# Nanobody substitutions against fungal ribosomal protein L38e

Target, fungal ribosomal protein L38e: MPREINDIKTFLEISRRKDASSARIKKNKATGQTKFKVRCQRYLYTLAVKDNDKAEKLKQSLPPSLTISETPKKNAKGKRVAKSS

Starting nanobody (VHH), numbered sequentially along the chain: QVKLEESGGGLVQAGGSLRLSCAASERISDRYSMAWFRQAPGAEREFVAVINLAFGVTYYADSVKGRFTISRDNAKVTVYLQMNNLKREDTAVYFCAVIRNGYIEYRPSEVDYWGQGTQVTVSS

Here is the predicted structure of the unmutated complex.
């Protein structure tokens, strides 16, 4: 169930809930907008952030216990497995 | 290498107010929060309040909610703890701390930098 949140403080409070399991971060390079989604038991809470610096600070403010996936990934160019092999 | 210096402690009557300050030797990165902990005699250090430097988001221990307010200056070098309606159980050494953002439980073992502490004594 998607649910849009317009307030960073509220979004951070939701991310600290015991039923918050994962977060997804997606940047749309055409618009500059970054969307944060936190999966809870009932809802997928979504916050959109346009400022890149604010988006990075928000990512660093998320609980370390959340499973976080980014799209696009920071190392999307080339595969890290290839550099390790 | 960040130095934290607390001030504003002292003796106050129950029901009174006190304002603590913590000055950092340099600006603290927005990747951190600044916090207050306290330690009563014979007890472990316990969390009191924290402010996220990036967004100004605050969290409080249940025992101080509604009585204490954490705030910061615009330069993010000084953090304050306004303590109202003080009780005898608030008597402790209060420590300023720098801790990474995001923690749900604020444990002393997760603090990156400590201040030296300032004594707060609440008389009955």
């Amino acid at each position: 169930m998607p649910r849009e949140i317009n307030d960073i403080k509220t979004f951070l409070e939701i991310s600290r809930r015991k039923d918050a399991s994962s977060a997804r971060i997606k940047k749309n390079k055409a618009t500059g907008q970054t969307k944060f989604k936190v999966r809870c038991q009932r809802y997928l809470y979504t916050l959109a952030v346009k400022d890149n610096d604010k988006a990075e600070k928000l990512k660093q403010s998320l609980p370390p216990s959340l499973t976080i996936s980014e799209t696009p990934k920071k190392n999307a160019k080339g595969k890290r497995v290839a550099k390790s092999s | 290498q960040v130095k934290l210096e607390e001030s504003g402690g002292g003796l106050v009557q129950a029901g009174g107010s006190l304002r603590l300050s913590c000055a950092a030797s340099e600006r603290i990165s927005d990747r951190y929060s600044m916090a207050w902990f306290r330690q009563a005699p014979g007890a472990e250090r316990e969390f009191v309040a924290v402010i996220n430097l990036a967004f100004g988001v605050t969290y409080y221990a249940d025992s101080v909610k509604g009585r204490f307010t954490i705030s910061r200056d615009n330069a993010k070098v000084t953090v304050y703890l306004q303590m109202n309606n003080l009780k005898r159980e608030d008597t402790a050494v209060y420590f300023c701390a720098v801790i990474r953002n995001g923690y749900i439980e604020y444990r002393p073992s997760e603090v990156d930098y400590w201040g030296q502490g300032t004594q707060v004594t609440v008389s009955s």

All structures and binding effects described here were computed, and none should be taken as an experimental measurement.

## CDR2 and CDR3 around target R16

Design 1 made the substitutions Y59->G + Y106->N in the starting nanobody, which served as the working design. Y59 in CDR2 lay against target R16, and Y106 in CDR3 hydrogen-bonded to the same arginine. Predicted binding was weaker. The model found no reliable placement for this variant, perhaps because glycine offers arginine no surface and asparagine reaches less far than tyrosine.

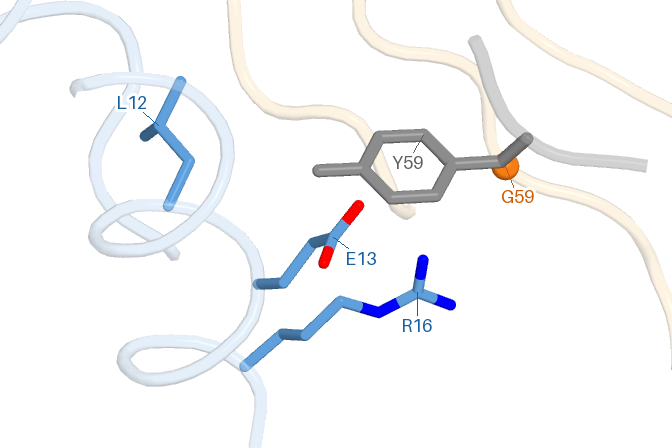
Y59->G is shown near target L12, E13 and R16, with the old side chain gray, the new one orange and target residues blue, as in all close-ups. Here and below, any dashes link polar atoms that lie close in one sampled model; the text counts only contacts that most of the models share.

Design 2 combined G102->R + I104->T in CDR3. G102 grazed target R16 and the stretch from S61 to P64, while I104 rested on R16 and P63 and made a backbone hydrogen bond to R16. This was a poorer predicted binder, and its bound position was uncertain. Threonine offers less hydrophobic surface than isoleucine, although the added arginine may also have mattered.

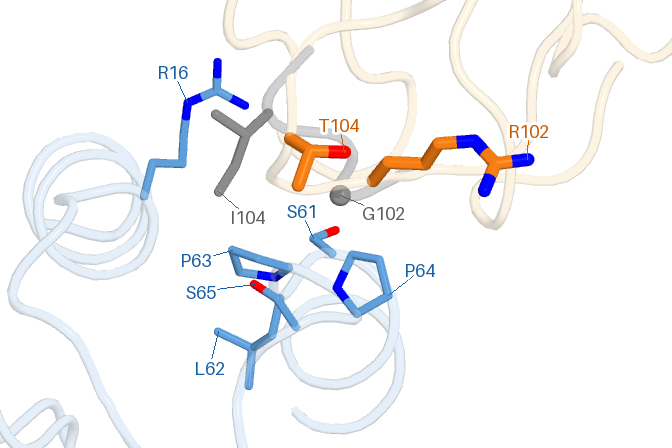
G102->R + I104->T, overlaid on the earlier pose, is shown with target R16 and S61 to S65.

In design 3, Y103->R + I104->A replaced neighboring residues that both hydrogen-bonded to target R16 through the backbone, with I104 also covering R16 and P63. It came out behind in the prediction. No dependable complex emerged. Backbone bonds need no particular side chain, so lost packing or extra positive charge near R16 seemed likelier causes.

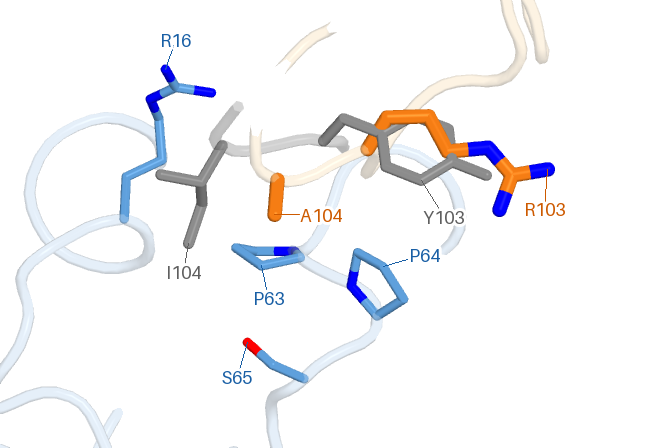
Y103->R + I104->A, overlaid on the earlier pose, is shown with target R16, P63, P64 and S65.

Design 4, Y59->E + I104->Q, put polar residues in place of the tyrosine and isoleucine that leaned on target R16. The pair was predicted to diminish binding, and the model could not settle on a pose. Glutamate can pair with arginine, but any such attraction apparently did not make up for the lost ring and hydrocarbon. The starting nanobody remained the working design.

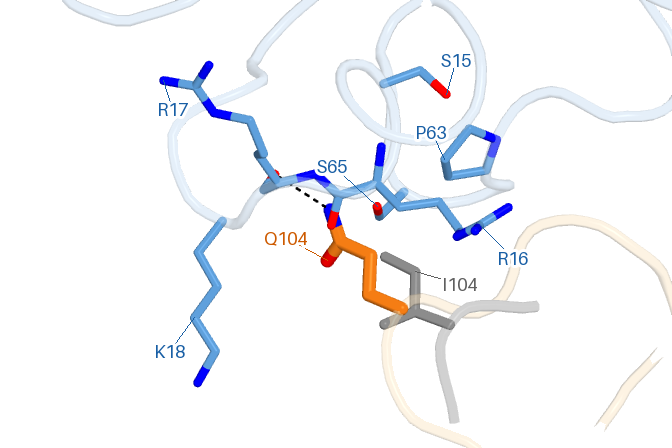
I104->Q is shown with target S15 to K18, P63 and S65.

## CDR1, CDR2 and CDR3 along the target helices

Design 5 carried D30->T + Y59->W. D30 in CDR1 packed against target K57 and formed a salt bridge with it, while Y59 touched target R16. This design came out ahead in the prediction and became the working design. T30 stayed against K57 without the salt bridge, and W59 spread across target L12, E13 and R16. The larger indole ring plausibly covered more of that helix, though the two substitutions could not be judged separately.

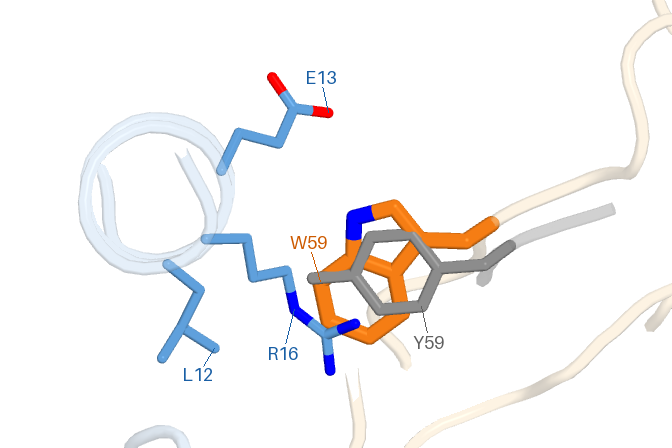
Y59->W is shown beside target L12, E13 and R16.

Design 6 introduced R31->W + F55->W. R31 in CDR1 lay against target Q60, and F55 in CDR2 now sat among target I8, K54, K57 and L58. Predicted binding was much weaker, with no trustworthy pose. The space between the target's helices may have been too tight for tryptophan, or the bulk at binder position 31 may have interfered.

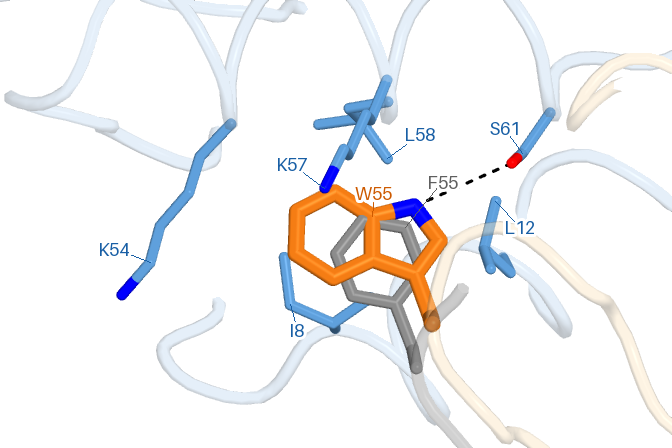
F55->W is shown among target I8, L12, K54, K57, L58 and S61.

Design 7 paired W59->Y + G102->R, exchanging the tryptophan on target L12, E13 and R16 and the glycine that skimmed R16 and S61 to P64. It was a far poorer predicted binder. Y59 touched E13 and R16 and hydrogen-bonded to R16, but left L12, while R102 only brushed target Q60 to P64. Binder F55 moved from target K54 to L12 and N101 gained target S61, but R31 lost target Q60 and Y103 lost target P64. The new hydrogen bond seemingly could not offset the lost packing.

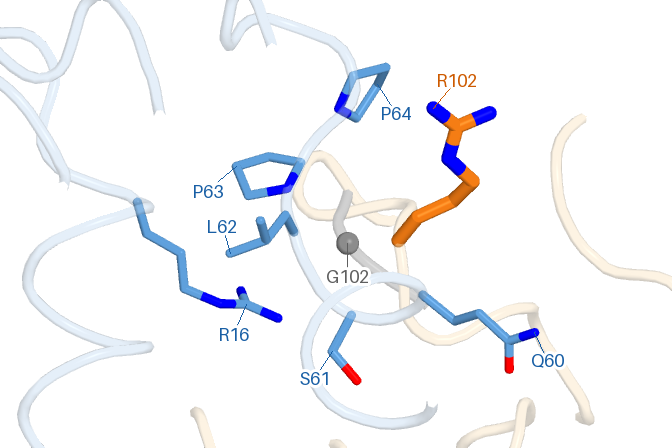
G102->R is shown near target R16 and Q60 to P64.

With R31->S + W59->N, design 8 shortened the side chains resting on target Q60 and on target L12, E13 and R16. It fell far behind in the prediction and could not be placed with confidence. Small polar residues probably left those surfaces uncovered.

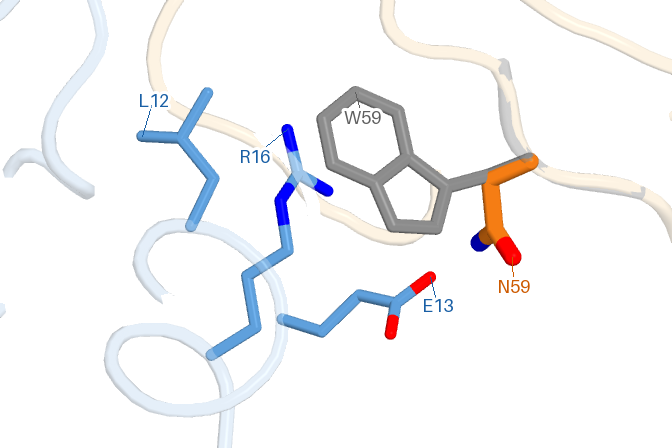
W59->N, overlaid on the earlier pose, is shown with target L12, E13 and R16.

Design 9 tested F55->L + G102->R. The phenylalanine contacted target I8, K54, K57 and L58, and the glycine lay lightly beside the loop holding target P64. Predicted binding was weaker. L55 kept I8, K57 and L58 but missed K54. R102 settled on P64, while binder Y103 lost that proline and its backbone hydrogen bond to target R16. Leucine may have filled the space less fully than phenylalanine.

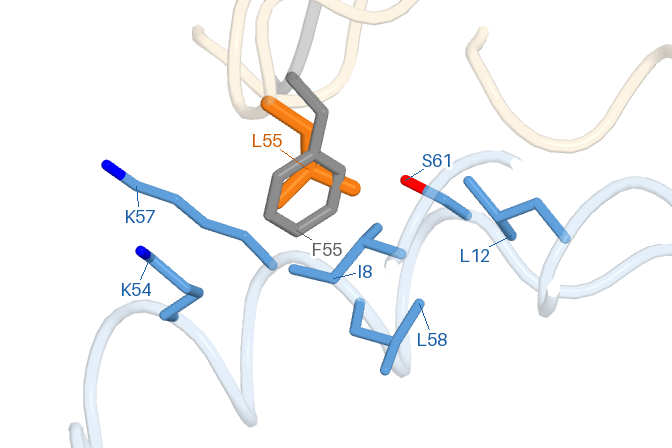
F55->L is shown among target I8, L12, K54, K57, L58 and S61.

In design 10, F55->V + Y106->D removed the ring between the target helices and the tyrosine hydrogen-bonded to target R16. Together they were predicted to diminish binding greatly. The pose was unresolved, but valine was probably too short to span the gap, and aspartate may not have reached R16 despite its complementary charge.

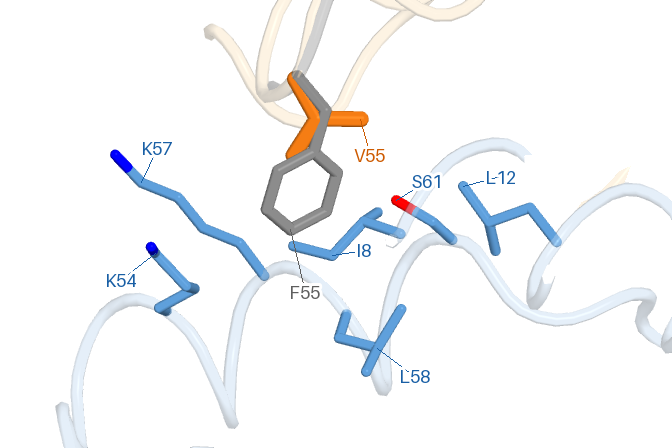
F55->V, overlaid on the earlier pose, is shown with target I8, L12, K54, K57, L58 and S61.

Design 11 used R31->K + G102->R, altering the arginine on target Q60 and the glycine at the edge of the target's proline loop. Predicted binding was essentially unchanged, and design 5 stayed the working design. K31 scarcely reached Q60. R102 again took target P64 as binder Y103 lost both it and the backbone bond to target R16, and binder N101 gained target S61. This looked like an even trade, and it suggested that R102 alone did not explain the setbacks in designs 2, 7 and 9.

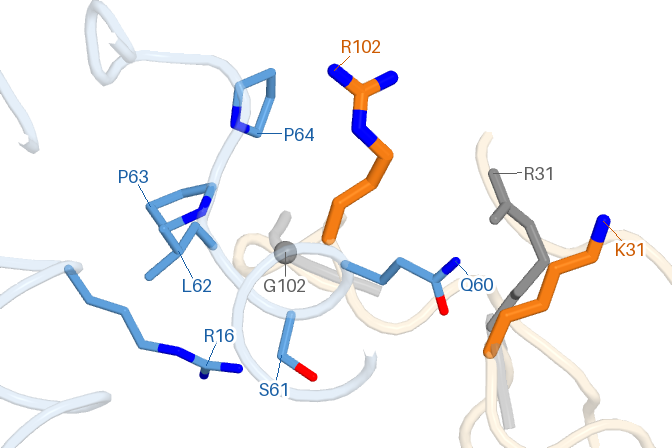
G102->R + R31->K is shown with target R16 and Q60 to P64.

## CDR2 positions 54, 58 and 59

Design 12 made A54->Y + T58->W. Binder A54 rested on target K57, and binder T58 only just reached target K9. The pair was predicted to boost binding, and this became the working design. Y54 packed along target K54 and K57 and hydrogen-bonded to target D53 and the backbone of K54. W58 lay against K9 and made a backbone hydrogen bond to it.

The nanobody also shifted, bringing its N101 onto target S61, while its R31 drew back from target Q60 and its Y103 lost the backbone bond to target R16. Aromatic rings suit the long hydrocarbon stems of lysines, which may explain the gain, though neither substitution was tested alone.

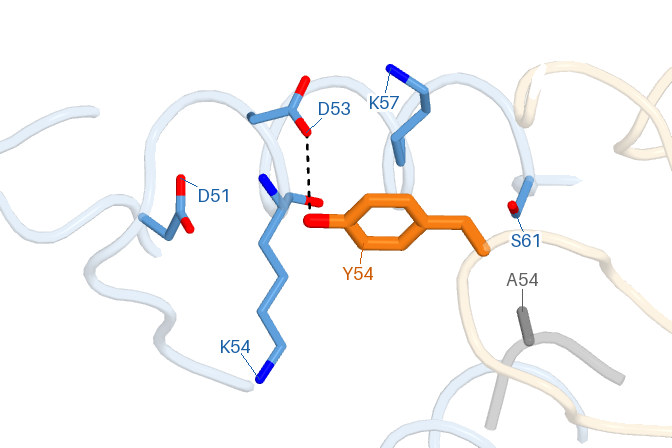
A54->Y is shown beside target D51, D53, K54, K57 and S61.

Design 13, W58->T + W59->Y, restored the starting residues at both positions. W58 had engaged target K9, and W59 had covered target L12, E13 and R16, by now with a hydrogen bond to E13. The result was a poorer predicted binder. T58 hardly met K9 and Y59 kept only R16, supporting the idea that the tryptophans jointly helped by covering this helix.

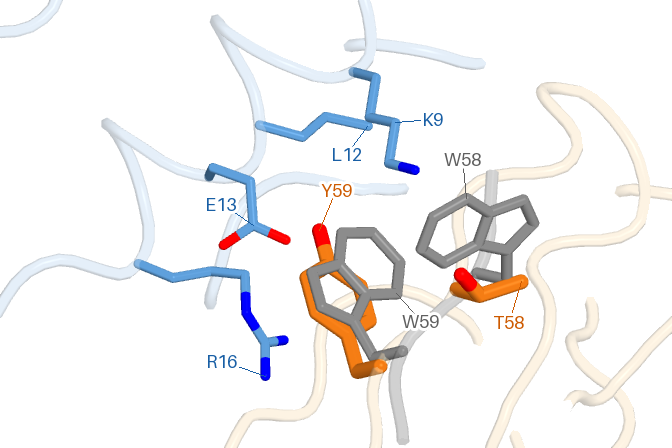
W58->T + W59->Y is shown along target K9, L12, E13 and R16.

## The center and edges of the interface

Design 14 combined R27->K + Y103->P. R27 in CDR1 had no lasting target contact, whereas Y103 lay on target P64. It came out behind in the prediction. K27 stayed clear of the target, P103 only grazed target R16 and P64, and binder W58 lost its backbone bond to target K9. Proline may have both removed useful ring packing and constrained CDR3.

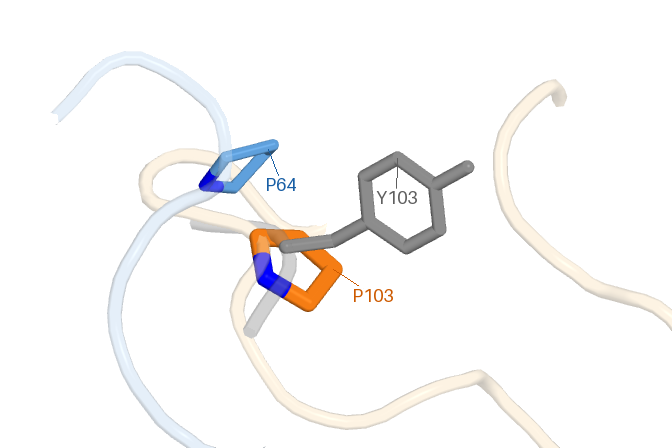
Y103->P is shown next to target P64.

In design 15, R27->G + I104->V changed the same noncontacting arginine and the isoleucine on target R16 and P63. Predicted binding was much weaker. G27 made no steady contact, and V104 kept R16 but lost P63. In a shifted pose, binder Y103 took up P63, N101 left target S61, and R31 approached the like-charged target K57. Shortening the isoleucine may have unseated CDR3, though glycine could also have loosened CDR1.

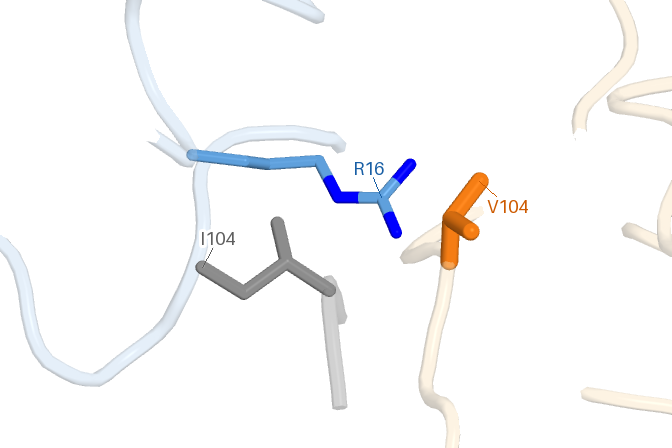
I104->V is shown beside target R16, with the earlier binder overlaid on the new pose.

Design 16 carried E26->L + R31->G in CDR1. E26 made no steady target contact, and R31 by then only skimmed target K57 and Q60. The substitutions were predicted to diminish binding. L26 remained away from the target and G31 brushed K57, but the pose moved. Binder S29 gained a backbone hydrogen bond to K57, and N101 exchanged packing on target S61 for a bond between their backbones. Binder W59 gained target K9 but lost R16, and I104 lost target P63. The old residues' faint contacts did not explain this, so a change in loop shape was a possible cause.

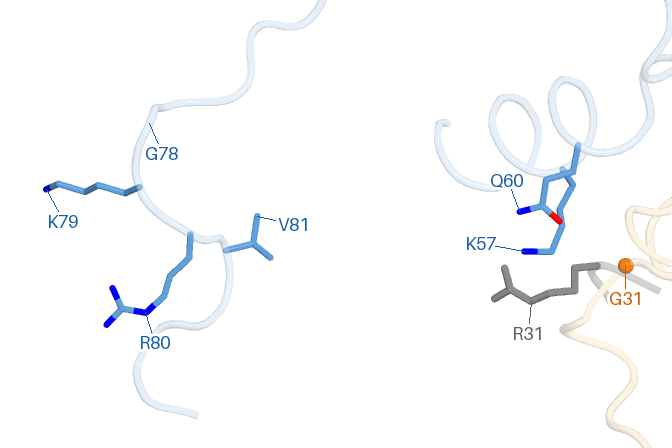
R31->G is shown with target K57, Q60 and G78 to V81.

Design 17 made W59->L + V98->Y. W59 covered target L12, E13 and R16 and hydrogen-bonded to E13, while V98 in CDR3 had no consistent target contact. It was a much poorer predicted binder, with no credible pose. Leucine lacks the indole's breadth and hydrogen-bond donor, and tyrosine may have disturbed the base of CDR3.

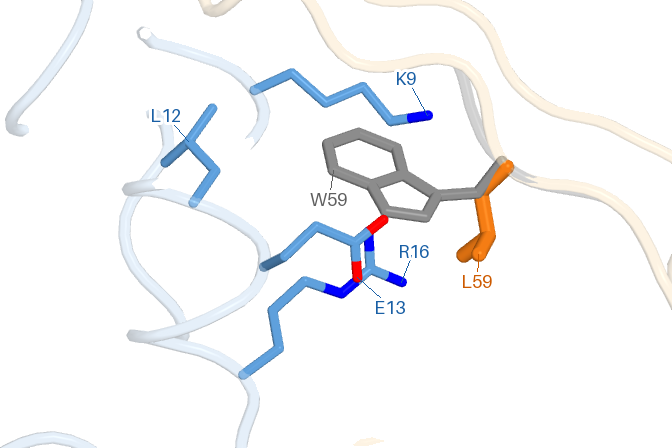
W59->L, overlaid on the earlier pose, is shown with target K9, L12, E13 and R16.

## The interface as a whole

Design 12 was the best overall, carrying D30->T + A54->Y + T58->W + Y59->W. Its interface was modelled with confidence, and its predicted binding was far stronger than that of the starting nanobody.

Final sequence: QVKLEESGGGLVQAGGSLRLSCAASERISTRYSMAWFRQAPGAEREFVAVINLYFGVWWYADSVKGRFTISRDNAKVTVYLQMNNLKREDTAVYFCAVIRNGYIEYRPSEVDYWGQGTQVTVSS

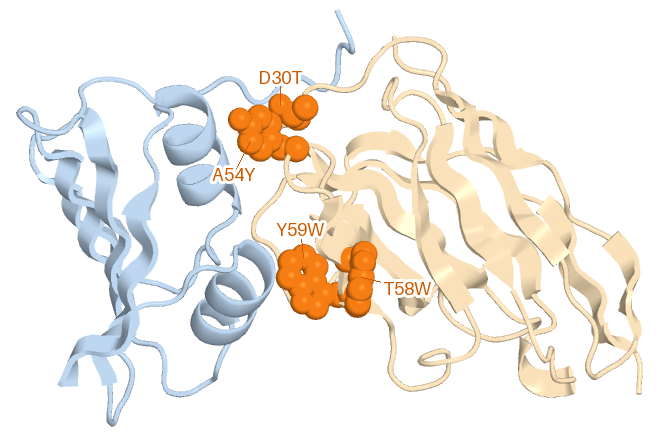
The final complex is shown with the target pale blue, the binder pale orange and side chains that differ from the start as orange spheres.

The predictions favored an aromatic CDR2 spread over the target's helices. Binder Y54 supplied a ring for target K54 and K57 and a hydrogen bond to D53, while binder F55 fitted among target I8, K54, K57 and L58. Binder V57 and W58 lay on target K9, and W59 covered target L12, E13 and R16. Binder N52 hydrogen-bonded to target S61, and in CDR1 a neutral T30 sufficed against target K57.

In CDR3, the predictions favored keeping the ring of Y103 on target P64, the full hydrophobic length of I104 on target R16 and P63, and the hydrogen bond from Y106 to R16, with N101 resting on target S61.

Because substitutions always came in pairs, the cautions for individual positions remain inferences. The predictions disfavored designs that shrank binder positions 59 or 104, changed F55 in either direction of size, replaced Y103 or Y106, or put glycine into CDR1. Designs with new acidic residues near target R16 also fell behind, and arginine at binder position 102 showed no net benefit. Although this target surface is rich in lysine and arginine, the predictions favored covering those side chains with well-fitted rings and hydrocarbon, supported by hydrogen bonds, over simply adding opposite charge.